Antibody side chains at the surface of ubiquitin-like protein 3

This site on ubiquitin-like protein 3 poses a mixed chemical problem. Flexible, positively charged arginines lie beside hydrophobic side chains and an exposed loop backbone, whose polar groups need new partners when an antibody displaces their water.

Target sequence: MSSHVPADMINLRLILVSGKTKEFLFSPNDSASDIAKHVYDNWPMDWEEEQVSSPNILRLIYQGRFLHGNVTLGALKLPFGKTTVMHLVARETLPEPNSQGQRNREKTGESNCCVIL

Starting antibody Fv: VH: QVQLQQSGPRLVRPSQTLSLTCAISGDSIITSDSAWSWIRQSPSRGLEWLGRTEYDEEFLNDYAVSVKSRITVNPDTSRNQFTLQLNSVTPEDTALYYCARLGQDDDGEPISGFAYWGQGTLVTVSS VL: QSALTQPASVSGSPGQSITISCTGTSSDFGQYNNVNWYQQHPDKAPKVLLYEDSKRPSGVSSRFSGSKSGNTASLTISGLQAEDQADYHCSSLIGPFIWVFGGGTKLTVL

Here is the predicted structure of the unmutated complex.
Amino acid sequence: MSSHVPADMINLRLILVSGKTKEFLFSPNDSASDIAKHVYDNWPMDWEEEQVSSPNILRLIYQGRFLHGNVTLGALKLPFGKTTVMHLVARETLPEPNSQGQRNREKTGESNCCVIL
Amino acid sequence: QVQLQQSGPRLVRPSQTLSLTCAISGDSIITSDSAWSWIRQSPSRGLEWLGRTEYDEEFLNDYAVSVKSRITVNPDTSRNQFTLQLNSVTPEDTALYYCARLGQDDDGEPISGFAYWGQGTLVTVSS
Amino acid sequence: QSALTQPASVSGSPGQSITISCTGTSSDFGQYNNVNWYQQHPDKAPKVLLYEDSKRPSGVSSRFSGSKSGNTASLTISGLQAEDQADYHCSSLIGPFIWVFGGGTKLTVL
């Protein structure tokens, strides 16, 4: 069941909205931003259709909420040696800063949060 | 302590739009780790999660598949509130509507359960 | 919405233990999804009893315990008391943000 996970590591099974999954090992010191960057840099070959343009638009979702980039797996008290499931989504609609360095904000809260991955 | 106060009409005609408001006190709608949801309850369907809004540099929304074509959740930072708008209602939308927020453990980390609930608004769609 | 199946009603006598089941219809329920349990008294909003299958918030009696095996989660109430008479709901996530609830179980304390 959890037989392959080192006792000092956390195994994340990441699920895309498309239903594709892949497992990655992380330490409790890895933050959500670290994880997004790592997955971006080591993008699975069978996820070619879901490729994104930048690690900045990847977000982890755990227990029904986005994880902030600085939250570590240790802060979440995730079990060592076990598999934890999270979703990985792309925020393709994050606005680029304008020429004055400001971002346009969503005014109505319409769903732009997730591209089907 | 977080409190959620609901307001809105209790009777809506078929084909019209149901609109409810949830005012937040004791916390800000833009607080991190805070996803703000609408949940309804009826005798025939039980509890049913409808949708949410969450602030992460911008407001991001997600909706239940069953209502996705008819629902909008609108955050309002200036009034520290969020609204439910459900279009084209039918008698099957008659329910007790709640707004809700996830709870926290003793260390302040969000839990997967809804611990904060508004008082509920019974909305009747008559026909 | 996935079907989370709960018995419509259960009953027990004071001092006894009872168990309420919550069964998912997919293999993903048993492997991925954490289950929450809520208690709801008449005319009140639901109150979270358990989260992440078996964790208890502060202020919830240790008489309430939870487990999950295969595609079935269970809420056990030991030392049944009259005040436990209520509706009980299970819930789980399906996908990143979609919550589903069971149909609810009415507990009668006889």

All structures and binding outcomes here are computational predictions, not measurements. Antibody residues are marked HC (heavy chain) or LC (light chain), unmarked residues belong to the target, and numbering is sequential along each chain.

How does replacing LC Gly95 with Asn, in CDR-L3, change binding relative to the starting design?

Result: Predicted binding is far weaker. The glycine only grazes His87, and with asparagine the complex cannot be placed reliably. The loop may need glycine's small size or backbone freedom.

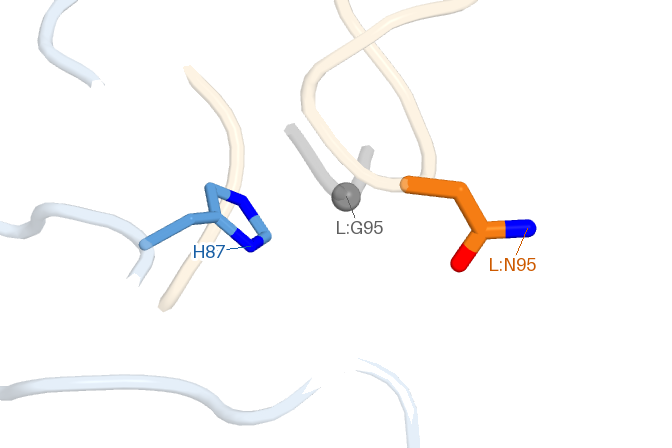
LC Gly95 to Asn near His87, with the old side chain gray, the new orange and target residues blue. These views use one predicted model apiece and draw its polar contacts as dashes; the text goes by what most predictions agree on, which may be fewer bonds.

Does HC Ala35 to Thr, in CDR-H1, tend to improve or spoil binding?

Result: It seems to do neither in the prediction, so alanine stays. Alanine has no steady contact, while threonine brushes Gly64. A hydrogen bond appears between LC Lys55 and the Lys77 backbone, perhaps offsetting one lost between HC Arg52 and the Gly64 backbone.

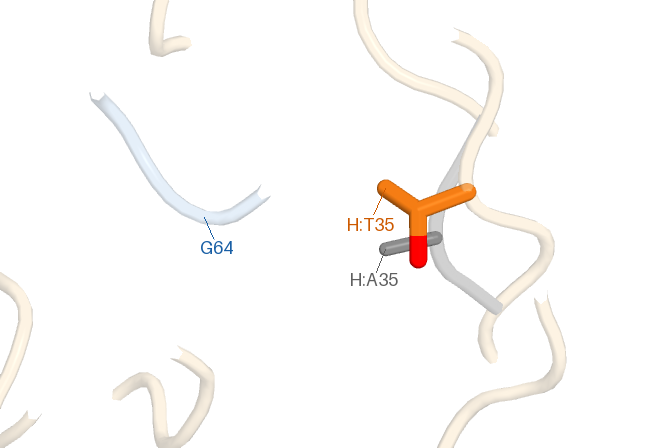
HC Ala35 to Thr, with target Gly64.

Does HC Leu60 to Tyr, in CDR-H2, outperform the starting design?

Result: Yes, it is predicted to, and it is carried forward. Tyrosine keeps leucine's packing against Phe66, Arg91 and Cys113 and adds a hydrogen bond to Arg91, so a ring with a polar tip appears to suit this patch. The antibody shifts, letting the backbones of HC Gly103 and HC Ile111 bond to Arg65.

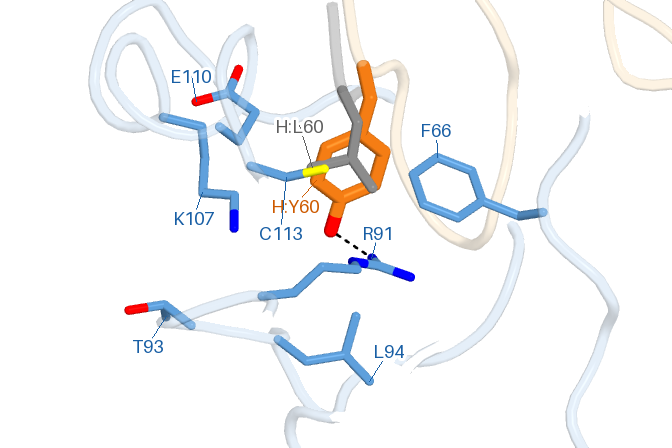
HC Leu60 to Tyr, with target residues including Phe66, Arg91 and Cys113.

How does LC Trp99 to Leu, in CDR-L3, compare with the best design so far?

Result: It is predicted to bind more weakly. Tryptophan rests against Gly64, which the smaller leucine apparently cannot reach. The pose changes, and HC Glu54 loses its hold on Phe66.

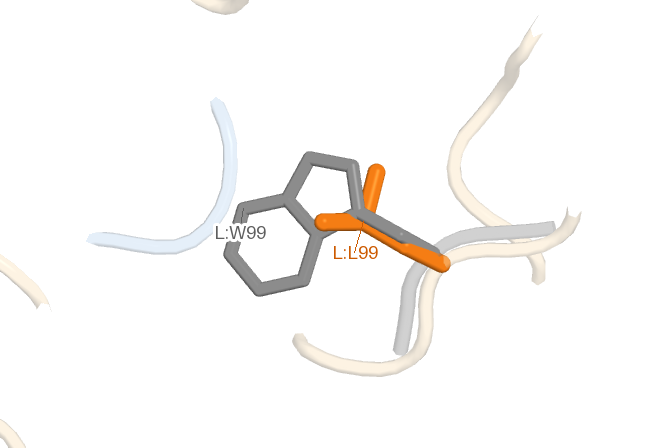
LC Trp99 to Leu, the old binder overlaid on the new pose, with no target residue near enough to draw.

Is HC Phe59 to Gln, in CDR-H2, likely to help or harm binding?

Result: It harms computed binding. Phenylalanine only skims Glu110, and glutamine makes no lasting contact. The pose shifts and HC Gly103 loses its bond to Arg65, but the local contacts do not explain why.

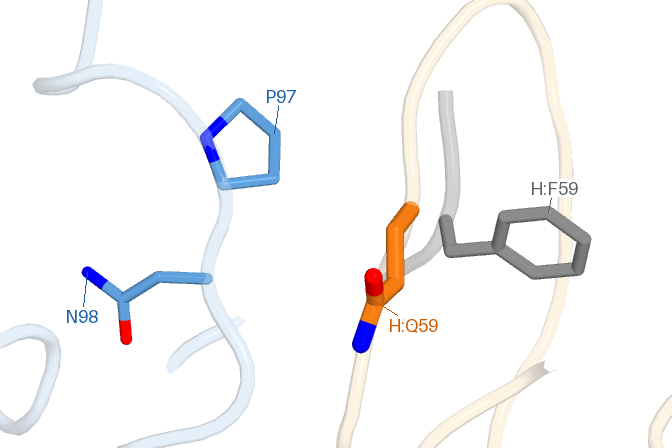
HC Phe59 to Gln, the old binder overlaid on the new pose, with target Pro97 and Asn98.

With HC Tyr60 in place, does LC Gly95 to Asn outperform the best design so far?

Result: No, it is predicted to underperform by a wide margin. Glycine's light touch on His87 again gives way to an uncertain pose, suggesting a constraint within CDR-L3 that holds in both backgrounds.

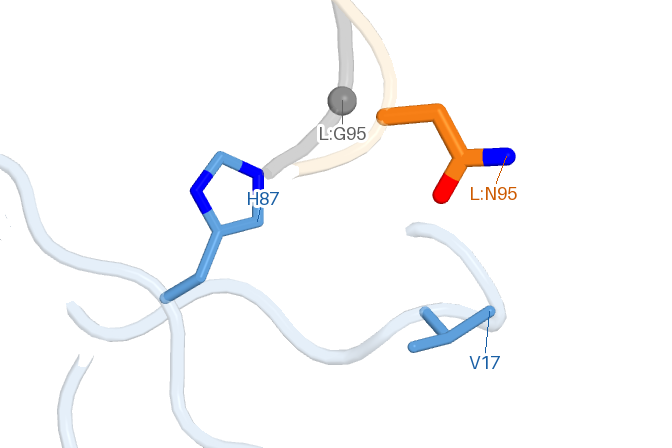
LC Gly95 to Asn, with target Val17 and His87.

How does the design bind with HC Ile111 to Thr, in CDR-H3?

Result: Modelled binding is weaker than in the best design so far. The isoleucine backbone hydrogen-bonds to Arg65, whereas threonine merely grazes Gln63, and HC Gly103 also lets go of Arg65. The larger hydrophobic side chain may help position the loop's backbone.

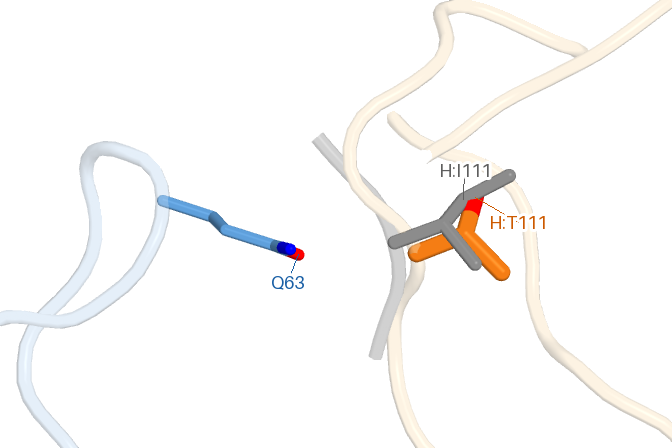
HC Ile111 to Thr, the old binder overlaid on the new pose, with target Gln63.

Does HC Leu102 to Gln, in CDR-H3, improve or spoil binding?

Result: It is expected to do neither, and leucine stays. Packing against Gly64 and Arg65 is exchanged for a hydrogen bond to the Gln63 backbone. In the shifted pose, other CDR-H3 contacts with Arg65 disappear while HC Glu54 gains a salt bridge to Arg105, plausibly an even trade.

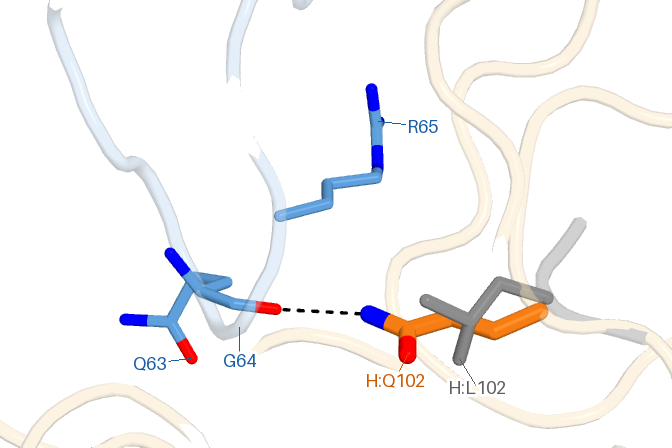
HC Leu102 to Gln, the old binder overlaid on the new pose, with target Gln63, Gly64 and Arg65.

Does HC Glu54 to His, in CDR-H2, beat the best design so far?

Result: No, they are predicted to perform alike, and glutamate stays. Glutamate lies against Arg65 and Phe66 and hydrogen-bonds to the Phe66 backbone, while histidine keeps only the Phe66 packing. Other Arg65 contacts are lost too, though a new bond to it from the HC Pro110 backbone may compensate.

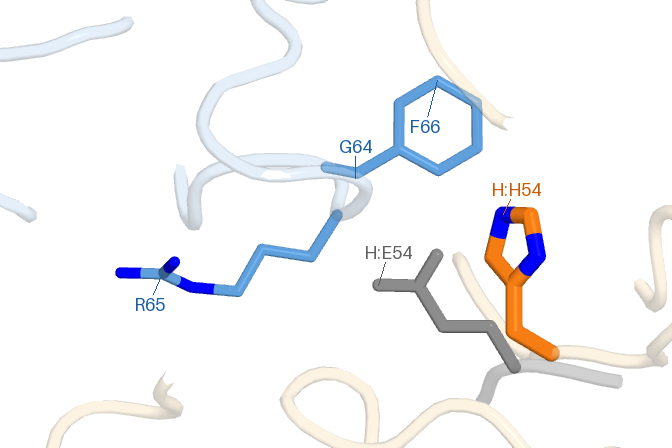
HC Glu54 to His, with target Gly64, Arg65 and Phe66.

How does LC Phe97 to Asn, in CDR-L3, bind compared with the best design so far?

Result: It binds more weakly in the prediction. The ring covers Ile61, Gly64 and Phe66, while asparagine finds no stable contact, probably being too small and polar for that patch. The antibody moves, and the salt bridge from HC Asp56 to Arg91 breaks.

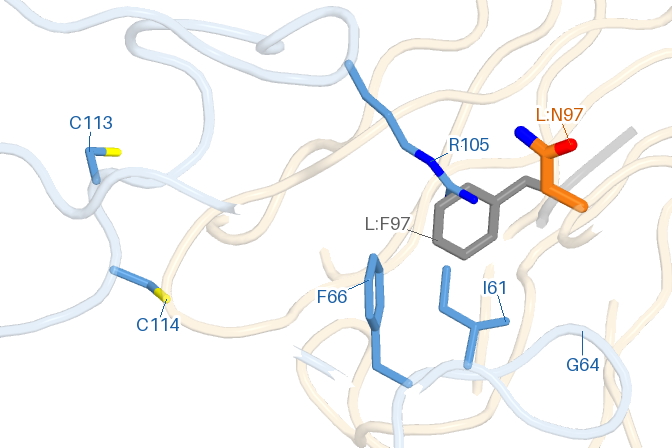
LC Phe97 to Asn, with target residues including Ile61, Gly64 and Phe66.

Would HC Arg52 to Met, in CDR-H2, tend to improve or spoil binding?

Result: It tends to spoil predicted binding. Arginine only brushes Gly64 and Phe66, and methionine holds neither. HC Glu54 also loses its Arg65 packing and its bond to the Phe66 backbone, so the arginine may work by organizing its neighbours.

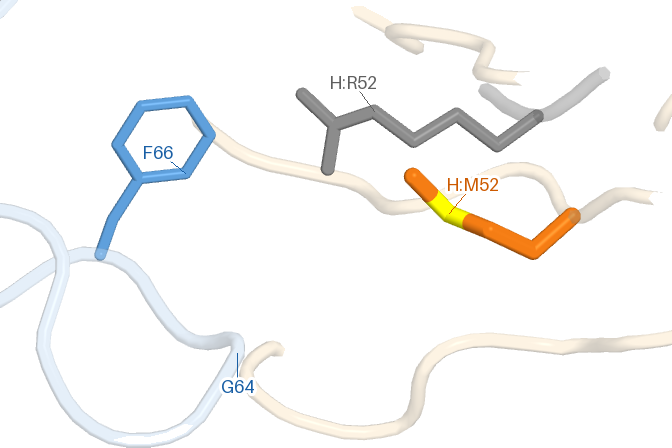
HC Arg52 to Met, with target Gly64 and Phe66.

Does HC Ser112 to Thr, in CDR-H3, outperform the best design so far?

Result: No, its computed binding is far worse. Serine nestles against Gln63 and hydrogen-bonds to it through both side chain and backbone. Threonine keeps only the packing, and the shifted antibody loses contacts with Phe66. The added methyl group may disturb a close polar fit.

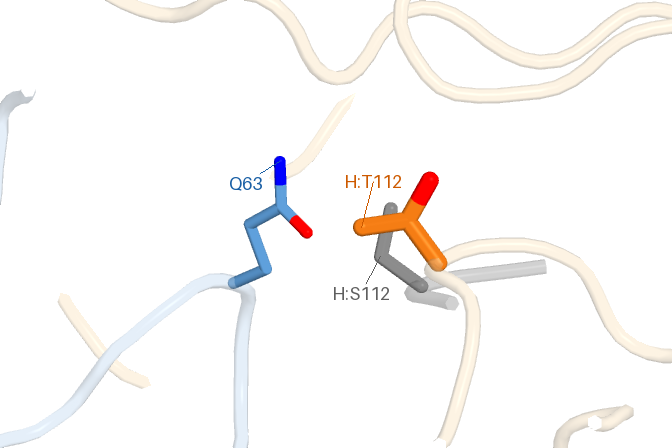
HC Ser112 to Thr, the old binder overlaid on the new pose, with target Gln63.

How does HC Asp33 to Asn, in CDR-H1, compare with the best design so far?

Result: It is predicted to bind more tightly, and the replacement is kept. Aspartate forms a salt bridge with Arg65 in the starting design, but by this stage it makes only a backbone hydrogen bond, which asparagine preserves as the pose shifts. The charge seems dispensable, although the contacts do not explain the gain.

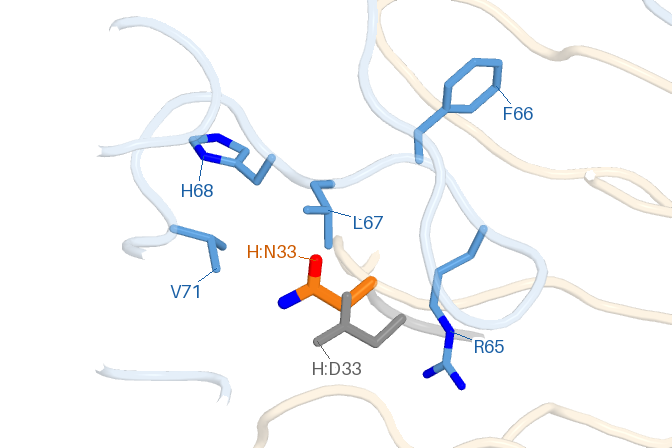
HC Asp33 to Asn, with target residues including Arg65, Phe66 and His68.

Does HC Leu102 to Glu, in CDR-H3, help or hinder binding?

Result: It hinders modelled binding. Glutamate trades leucine's packing against Gly64 and Arg65 for a salt bridge to Arg65, but the pose changes, parting HC Asn33 from Arg65 and HC Glu57 from Arg59. Since the similarly shaped glutamine is tolerated in an earlier design, the cost probably comes from accommodating a charge here.

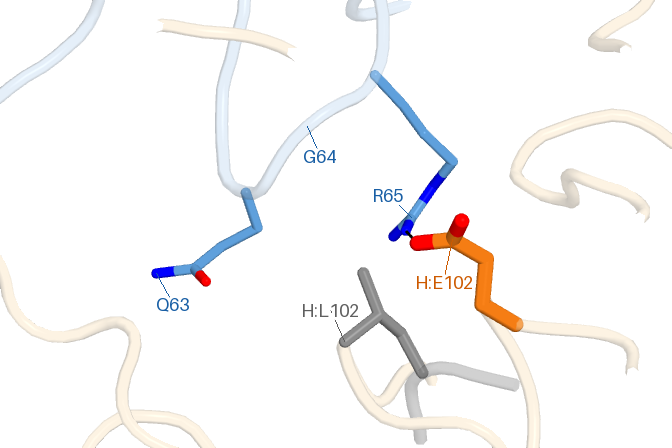
HC Leu102 to Glu, with target Gln63, Gly64 and Arg65.

Does HC Ser34 to Val, in CDR-H1, outperform the best design so far?

Result: Yes, by a large predicted margin, and it is carried forward. Both residues only graze Arg65, so direct contact does not explain the difference. Elsewhere, HC Asn33 gains a hydrogen bond to the His68 backbone, HC Ser112 bonds to Arg65 and LC Asn34 meets Gln63, while salt bridges to Lys77 are lost. Branched valine may settle the surrounding loops.

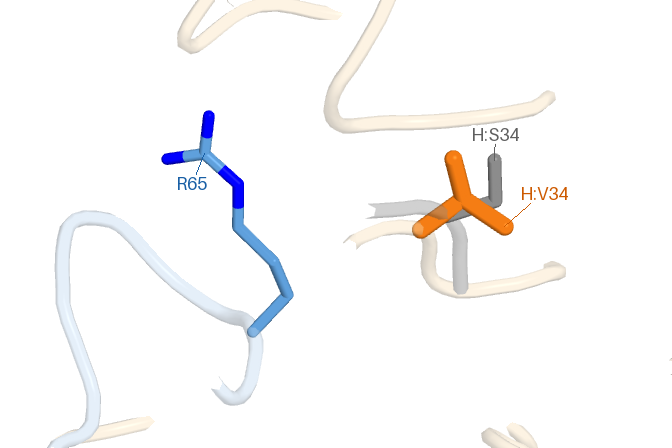
HC Ser34 to Val, with target Arg65.

The best design overall combines HC Leu60 to Tyr, HC Asp33 to Asn and HC Ser34 to Val. It is predicted to bind far better than the start, with a confidently modelled interface.

Final sequence: VH: QVQLQQSGPRLVRPSQTLSLTCAISGDSIITSNVAWSWIRQSPSRGLEWLGRTEYDEEFYNDYAVSVKSRITVNPDTSRNQFTLQLNSVTPEDTALYYCARLGQDDDGEPISGFAYWGQGTLVTVSS VL: QSALTQPASVSGSPGQSITISCTGTSSDFGQYNNVNWYQQHPDKAPKVLLYEDSKRPSGVSSRFSGSKSGNTASLTISGLQAEDQADYHCSSLIGPFIWVFGGGTKLTVL

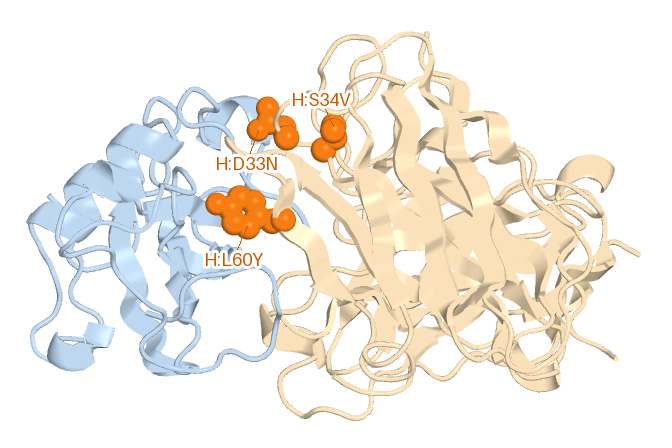
The whole final complex, with the target pale blue, the binder pale orange and side chains that differ from the start as orange spheres.

What does this target want from a binder? The predictions favor a close fit around the loop from Gln63 to Phe66. Aromatics suit LC Phe97, over Ile61, Gly64 and Phe66, and HC Tyr60, which both packs against and hydrogen-bonds to Arg91. Small, polar HC Ser112 and neutral HC Asn33 supply hydrogen bonds, while HC Asp56, HC Glu57 and HC Glu109 pair with Arg59 or Lys77, though these acids are not varied. HC position 54 accepts glutamate or histidine, and HC position 102 leucine or glutamine.

The predictions also favor particular residues that make little direct contact: HC Val34, HC Arg52, HC Phe59, HC Ile111, LC Gly95 and LC Trp99. They argue against shrinking the bulky ones, against adding bulk at LC Gly95 or HC Ser112, and against an acid at HC position 102, even though it reaches a target arginine.